# Substitutions at the interface between a nanobody and a PadR-family regulator

A phenylalanine stands out among the largely polar helical residues that form the binding site on the target, a transcription regulator PadR N-terminal domain-containing protein from Bacillota. The binder is a nanobody (VHH) that meets this surface with its three complementarity-determining regions (CDRs) and part of its framework.

Target sequence: MKEQITRRIFNGLIYVHILHHGNIGEFYGSWMIEELKEHGYNISPGTLYPLLKSMVEENLIEKEDRNVNGKIRKYYKTTQKGNKLLFELKNNLKELFNDIELQ

Starting nanobody sequence: EVQLVESGGGLVQPGGSLTLSCAASGSTSRIIDMAWYRQAPGKKRELVAGISANLMAFYMDSVKGRFTISRDNAKNSVYLQMNSLRAEDTAVYYCTAELLGPRKGSVKDYWGQGTLVTVSS

Computed backbone of the complex, before any changes:
């Protein structure tokens, strides 16, 4: 129960990280894996890439293939729809933090 | 770090219009998104509208079609044009700015002091 609850919260927060970094800039998949690891999220490529694909399909993020030093790399940015969702999620989190007195 | 100063609040009749302004000063080159929130007495603060640095705007359903957010990046200012005002729009309106933080990927939110809008006959 405790481990499962923690995992569900972490998986949900990964969406916020993706939308956030795609809003403030752009990112590619391996960069996001390393960024999430720095925040304590151990996510595999087998979990992250299907999640990115589904977010592209929902028009929350968009992707662009680029040639970087002779290799094709997929870059992601948060769309207008994704940014609206990000604002709503951040507001909900702020209200939660205020309710439990986290600042 | 930035300071945000709202202006333009006041008393207005139902059906009337009002324009809110918010000027940012300080480290304004790091501003990404700006937004308006409001809080009515006894209620939770709620998001009203937001606008990105590249001028992509969005609105909550309760104000869509009546309110327009705009942004002047040269003046580091955001505006909220409020039309067809209703009694339920009565609230303190807060300007916010999201800035890039010093750490990679970090951001920090700044809030103004608020400006009161009262819609009353």
């Amino acid at each position: 129960m405790k481990e499962q609850i923690t995992r569900r919260i972490f998986n949900g927060l990964i969406y916020v990280h993706i939308l956030h970094h795609g809003n403030i800039g752009e990112f590619y998949g391996s960069w996001m894996i390393e960024e999430l690891k720095e925040h304590g999220y151990n996510i595999s490529p087998g979990t992250l890439y299907p999640l990115l694909k589904s977010m592209v399909e929902e028009n929350l993020i968009e992707k662009e293939d680029r040639n970087v030093n002779g290799k094709i790399r997929k870059y992601y940015k948060t769309t207008q729809k994704g940014n609206k969702l990000l604002f709503e999620l951040k507001n909900n989190l702020k209200e939660l933090f205020n309710d439990i007195e986290l600042q | 770090e930035v300071q945000l100063v709202e202006s333009g609040g006041g008393l207005v009749q139902p059906g009337g219009s009002l324009t809110l302004s918010c000027a940012a000063s300080g480290s304004t080159s790091r501003i990404i998104d700006m937004a308006w929130y409001r809080q009515a007495p006894g209620k939770k603060r709620e998001l009203v509208a937001g606008i990105s640095a590249n001028l992509m705007a969005f609105y909550m359903d309760s104000v869509k079609g009546r309110f327009t957010i705009s942004r002047d990046n040269a003046k580091n200012s955001v505006y909220l044009q409020m039309n067809s005002l209703r009694a339920e729009d009565t609230a303190v309106y807060y300007c916010t700015a999201e800035l890039l933080g010093p750490r990679k990927g970090s951001v920090k939110d700044y809030w103004g002091q608020g400006t009161l809008v009262t819609v009353s006959s």

Numbering is sequential along each chain and follows no antibody scheme. All structures and all effects of sequence changes are computed rather than measured. Each step compares a variant with the parent sequence, meaning the best-ranked design up to that point.

## CDR3 at target Ile24 and Trp31

Step 1 makes the substitution L100D at a CDR3 leucine that rests against target Ile24. The resulting nanobody is predicted to be a looser binder than the parent sequence, which is kept. The variant cannot be placed reliably on the target, so its contacts are unknown. A short, charged aspartate is probably a poor partner for the hydrocarbon side chain of isoleucine.

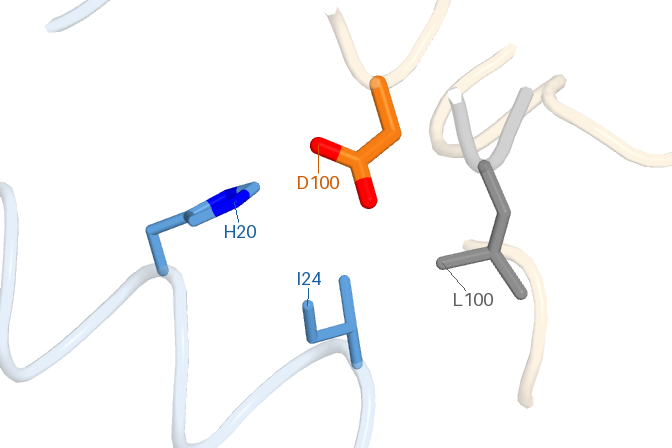
L100D beside target His20 and Ile24, with the old side chain in gray, the new one in orange and target residues in blue. The close-ups each come from a single predicted structure, whose polar contacts are dashed; the text follows the consensus of the predictions, so the two can differ.

Step 2 introduces K104F. Binder Lys104 lies against target Trp31 and forms a salt bridge with target Glu35. In this variant, the modelled association is weaker than in the parent sequence. No dependable geometry emerges, but a phenyl ring cannot pair with a carboxylate, which may explain the loss.

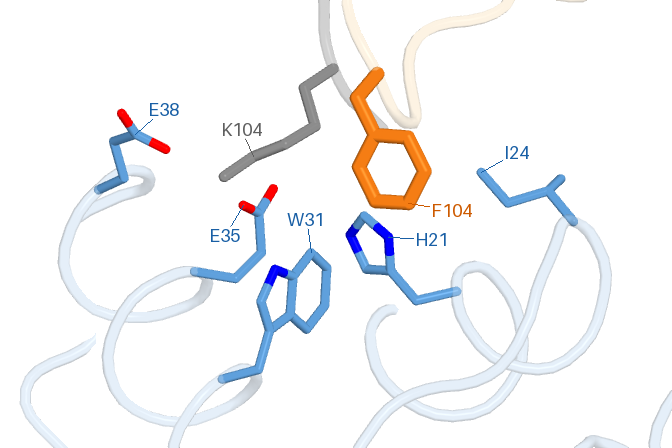
K104F with target His21, Ile24, Trp31, Glu35 and Glu38.

Step 3, K104W, replaces the same lysine at target Trp31 and Glu35 with a larger ring system. Once tryptophan is in the sequence, affinity is expected to be lower, and Lys104 stays. The binding mode is again uncertain. Both results suggest that lysine suits this spot by offering methylene groups to the target's tryptophan and a positive charge to its glutamate.

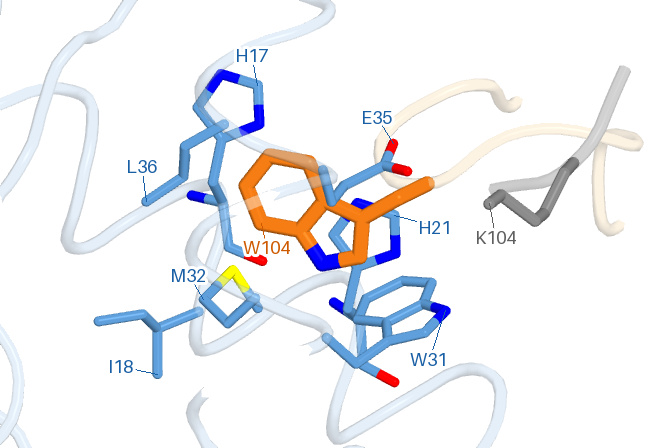
K104W, overlaid on the parent pose, with target residues including His21, Trp31 and Glu35.

## CDR2 and CDR3 at target Phe87 and His20

Step 4 applies F58R/G105K. In CDR2, Phe58 lies against target Lys84 and Phe87, while in CDR3 the backbone of Gly105 hydrogen-bonds to target His20. Under these substitutions, predicted binding is worse, and neither is kept. The complex is too uncertain to yield contacts. Arginine could be repelled by target Lys84, or lysine could disturb the loop backbone, but the two effects cannot be separated.

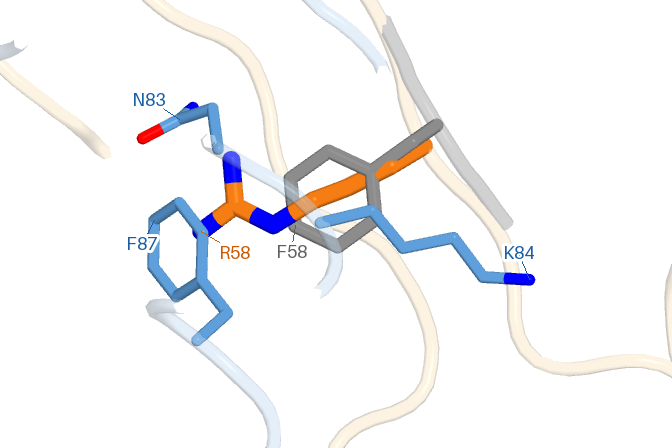
F58R, overlaid on the parent pose, with target Asn83, Lys84 and Phe87.

## The base of CDR3 at target Lys90

Step 5, E98R, reverses the charge of binder Glu98, which forms a salt bridge with target Lys90. The result is computed to bind more loosely than the parent sequence. Its arrangement on the target is unresolved, although placing one cation opposite another is a likely cost.

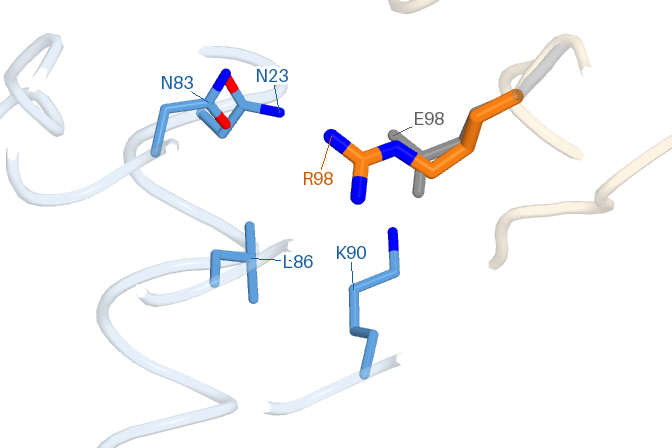
E98R, superposed on the parent pose, with target Asn23, Asn83, Leu86 and Lys90.

Step 6 exchanges the same partner of target Lys90 for a neutral aromatic residue, E98W. In this variant, the predicted interaction is weaker than in the parent sequence. No trustworthy placement is obtained. Since tryptophan is uncharged, repulsion alone cannot account for the sensitivity of this position.

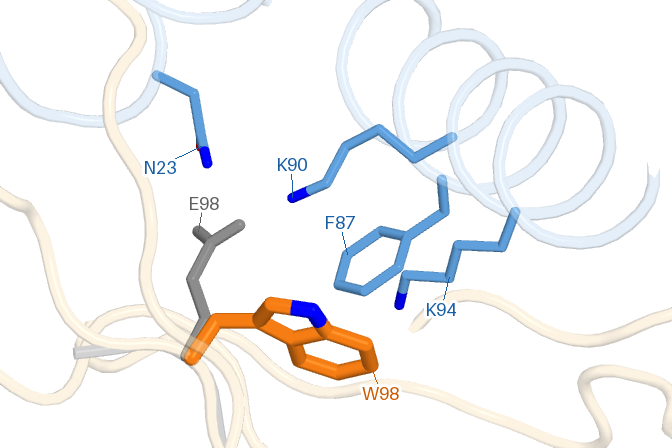
E98W, superposed on the parent pose, with target Asn23, Phe87, Lys90 and Lys94.

Step 7, E98D, keeps the carboxylate that faces target Lys90 and shortens the side chain by one methylene group. With aspartate in place, expected affinity is lower. The new contacts cannot be assigned, but the result suggests that reach matters as well as charge.

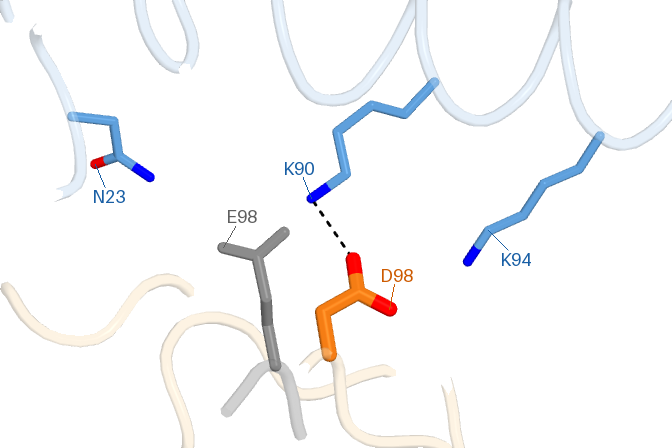
E98D with target Asn23, Lys90 and Lys94.

Step 8, E98M, offers target Lys90 a flexible, uncharged side chain of roughly glutamate's length. Under this substitution, modelled binding is worse, and the parent sequence retains Glu98. This complex is also poorly defined. Taken together, the replacements imply that the position needs a negative charge held far enough out to meet the lysine.

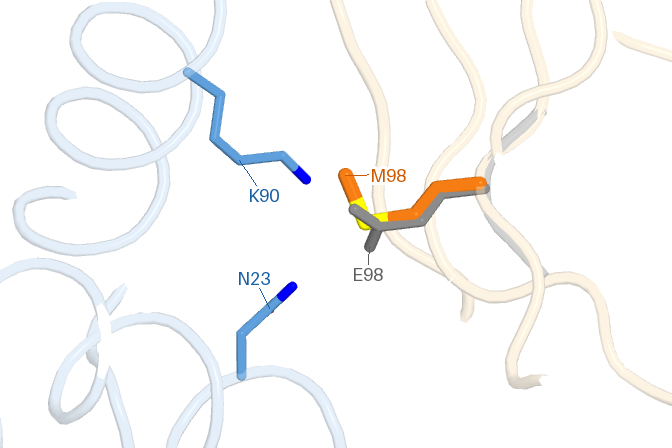
E98M, superposed on the parent pose, with target Asn23 and Lys90.

## Loop contacts at target Gln80 and His20

Step 9 makes M56H in CDR2, where methionine leans on target Gln80. The variant is predicted to be about as tight a binder as the parent sequence and is not carried forward. Histidine preserves the Gln80 contact and adds a hydrogen bond to target Asn83. That bond may only repay the cost of removing water from the polar groups involved.

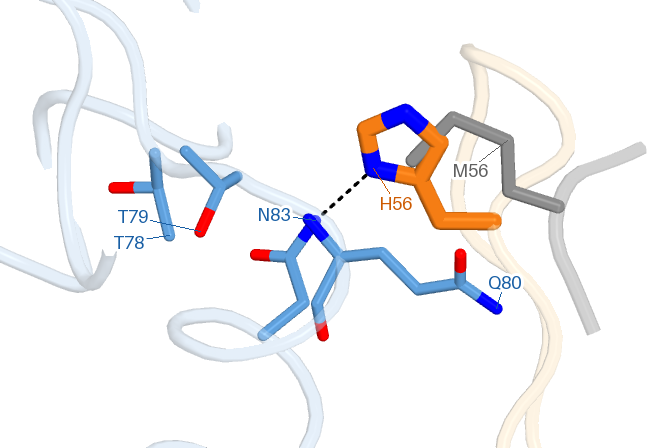
M56H with target Thr78, Thr79, Gln80 and Asn83.

Step 10, V107Y, enlarges a CDR3 valine that sits against target His20. In this variant, the computed association is weaker than in the parent sequence, so valine remains. The tyrosine's contacts cannot be established. Its ring may be too large for a space that accommodates a compact, branched side chain.

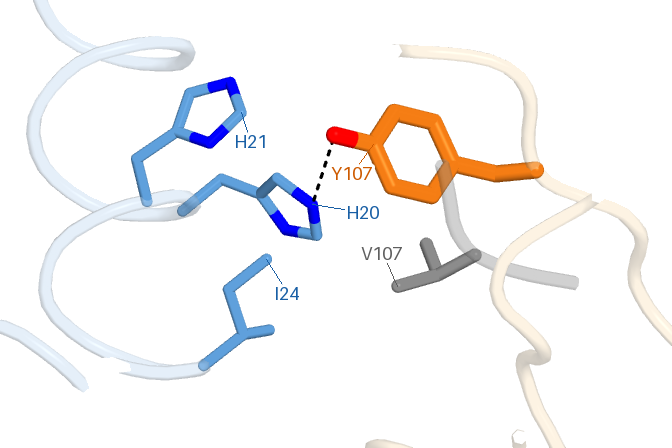
V107Y with target His20, His21 and Ile24.

## The loops around target His20, Asn23 and Ile24

Step 11 introduces I32N in CDR1, where isoleucine makes a nonpolar contact with target Ile24. Once asparagine is in the sequence, predicted affinity is higher, and this variant becomes the parent sequence. Binder Asn32 only grazes target Asn23 and Ile24, and a salt bridge between framework Lys44 and target Asp99 disappears. These contacts do not explain the gain.

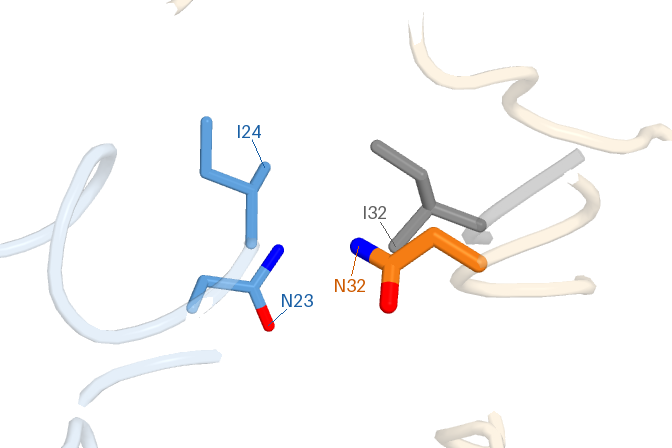
I32N with target Asn23 and Ile24.

Step 12 applies N54I/G105N. Asn54 of CDR2 makes marginal contact with target Lys77, and Gly105 of CDR3 supplies the backbone hydrogen bond to target His20. Under this pair, modelled binding is far worse, and both substitutions are dropped. No reliable complex is predicted. Gly105 is also replaced in step 4, so the loop may depend on glycine's small size or backbone freedom, but neither step changes it alone.

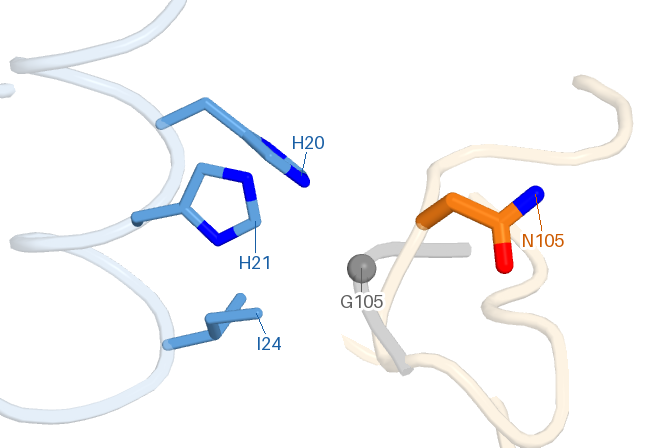
G105N with target His20, His21 and Ile24.

Step 13 makes D33L in CDR1. In the current parent sequence, Asp33 hydrogen-bonds to target Asn23 and Asn83 and lies against target Phe87. The leucine variant is predicted to be a looser binder and is set aside. Leucine still meets the Phe87 ring, but the hydrogen bonds are gone. Nonpolar contact alone appears insufficient next to these target amides.

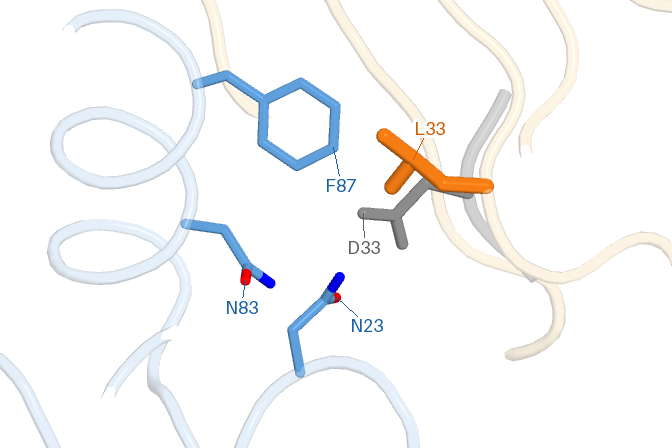
D33L with target Asn23, Asn83 and Phe87.

Step 14, N32R, replaces the binder asparagine that lightly contacts target Asn23 and Ile24. In this variant, the predicted interaction is much weaker than in the parent sequence, and Asn32 is kept. The arginine cannot be located with confidence. Given that asparagine also outranks isoleucine, the position may prefer a compact, neutral, polar side chain.

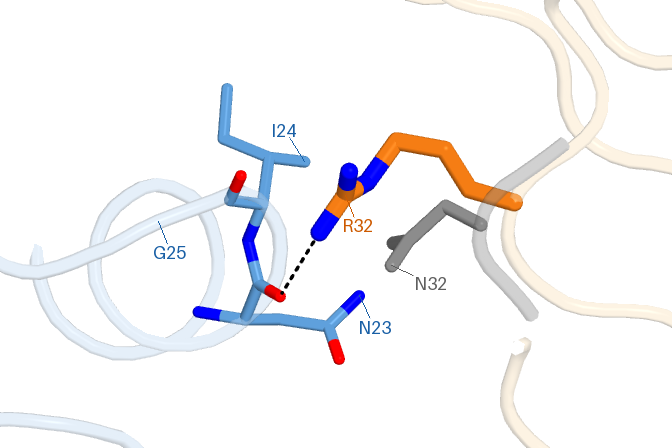
N32R with target Asn23, Ile24 and Gly25.

Step 15 introduces S52H at a CDR2 serine that has no consistent contact with the target. With histidine in the sequence, expected affinity is higher, and S52H joins I32N in the parent sequence. Binder His52 hydrogen-bonds to the backbone of target Asn23, and binder Asn32 now forms a hydrogen bond with that residue too. Histidine probably spans a gap that serine cannot, and it may help settle CDR1 against the same helix.

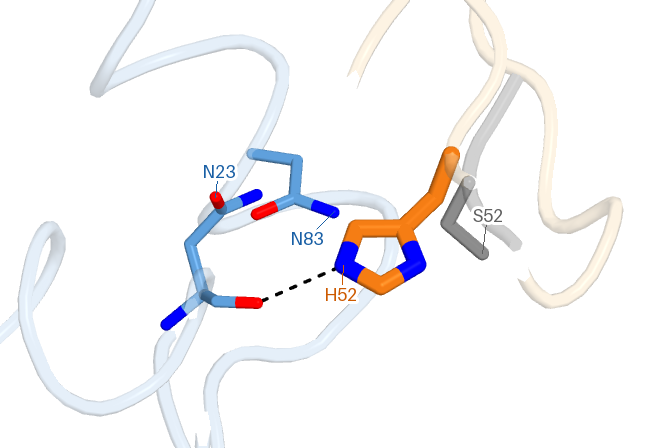
S52H with target Asn23 and Asn83.

## The middle of CDR3

Step 16, R103S, shortens a binder arginine that makes no persistent contact with the target. Under this substitution, predicted binding is essentially unaffected, and the parent sequence stands. Serine finds no regular partner either. Unlike the adjacent binder Lys104, this position seems to contribute little through its length or charge.

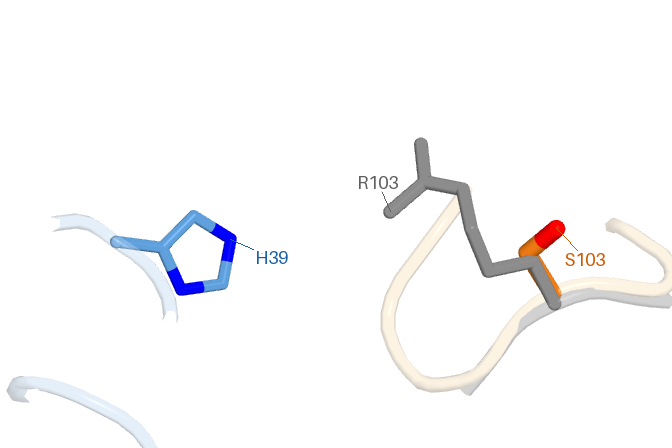
R103S with target His39.

## CDR1 and CDR2 around target Phe87

Step 17 makes A35M in CDR1, where alanine just reaches target Phe87. The resulting nanobody is computed to bind about as tightly as the parent sequence, so alanine is retained. Methionine rests against the ring, and binder Glu98 now does so as well. Other binder residues already contact Phe87, and further coverage may not outweigh the cost of ordering a flexible side chain.

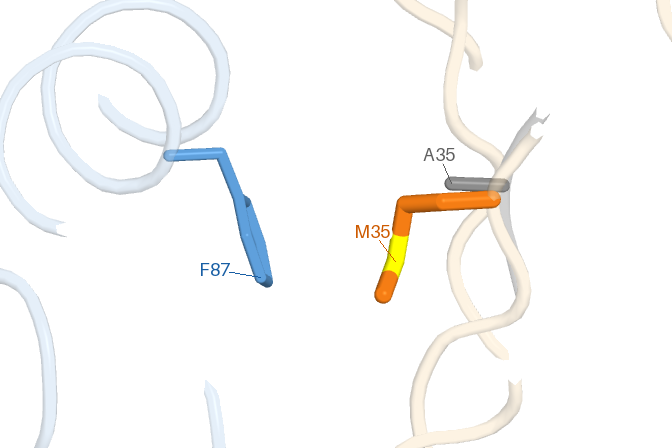
A35M with target Phe87.

Step 18 applies D33N/Y59E. In this parent sequence, binder Asp33 hydrogen-bonds to target Asn23 and contacts target Phe87, while Tyr59 of CDR2 only brushes target Lys84. In the variant, the predicted interaction is far stronger, and both substitutions are carried forward. Asn33 keeps the aspartate's contacts and adds a hydrogen bond to target Asn83, whereas Glu59 stays at the fringe of Lys84. Elsewhere, binder Ala35 closes onto Phe87, and framework Tyr37 both rests against and hydrogen-bonds to target Asn91.

An amide can donate as well as accept hydrogen bonds, which may suit the target's asparagines, although aspartate also reaches both in an earlier parent sequence. Glutamate could add longer-range attraction to target Lys84. Neither substitution is evaluated alone, so the gain belongs to the pair.

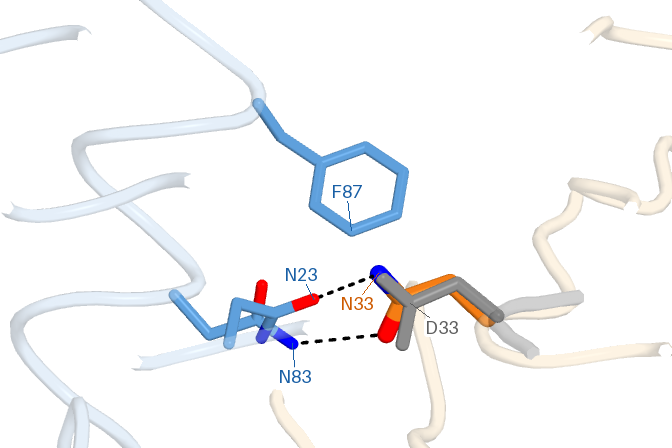
D33N with target Asn23, Asn83 and Phe87.

## The interface as a whole

The best-ranked design of the series carries I32N/D33N/S52H/Y59E. Its interface is modelled with confidence, and its predicted binding is far better than that of the starting nanobody.

Final sequence: EVQLVESGGGLVQPGGSLTLSCAASGSTSRINNMAWYRQAPGKKRELVAGIHANLMAFEMDSVKGRFTISRDNAKNSVYLQMNSLRAEDTAVYYCTAELLGPRKGSVKDYWGQGTLVTVSS

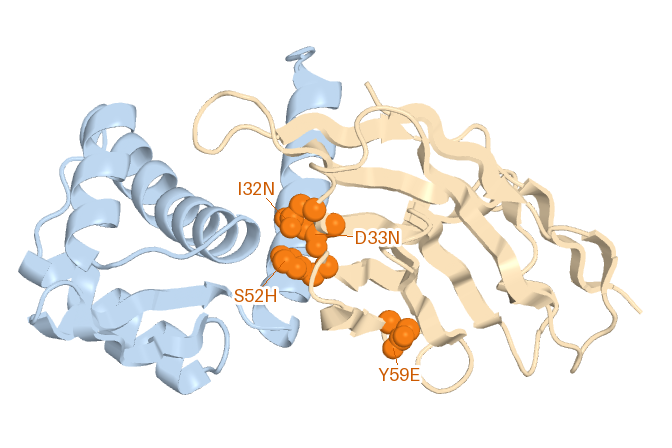
The final complex, with the target in pale blue, the binder in pale orange and the side chains that differ from the start as orange spheres.

The predictions favor neutral hydrogen-bonding side chains around target Asn23 and Asn83, supplied here by binder Asn32, Asn33 and His52. Beside this polar cluster, target Phe87 is met by binder Asn33, Ala35, Leu47 and Phe58, and extra bulk at position 35 brings no evident benefit. Binder position 56 accepts methionine or histidine against target Gln80. The framework extends the modelled interface, with binder Tyr37 at target Asn91 and salt bridges from binder Lys44 and Asp61 to target Glu95 and Lys84, respectively, although no step probes these positions.

In CDR3, the predictions favor glutamate at position 98 to reach target Lys90, leucine at 100 against target Ile24, lysine at 104 beside target Trp31, Glu35 and Glu38, and a compact valine at 107 against target His20. Keeping binder Gly105 is prudent, on less direct evidence. The changes to avoid, by the same predictions, are those that shorten or remove the acid at 98, put an acid at 100, place aromatic rings at 104 or 107, introduce arginine at 32, or trade hydrogen bonding for hydrocarbon at 33.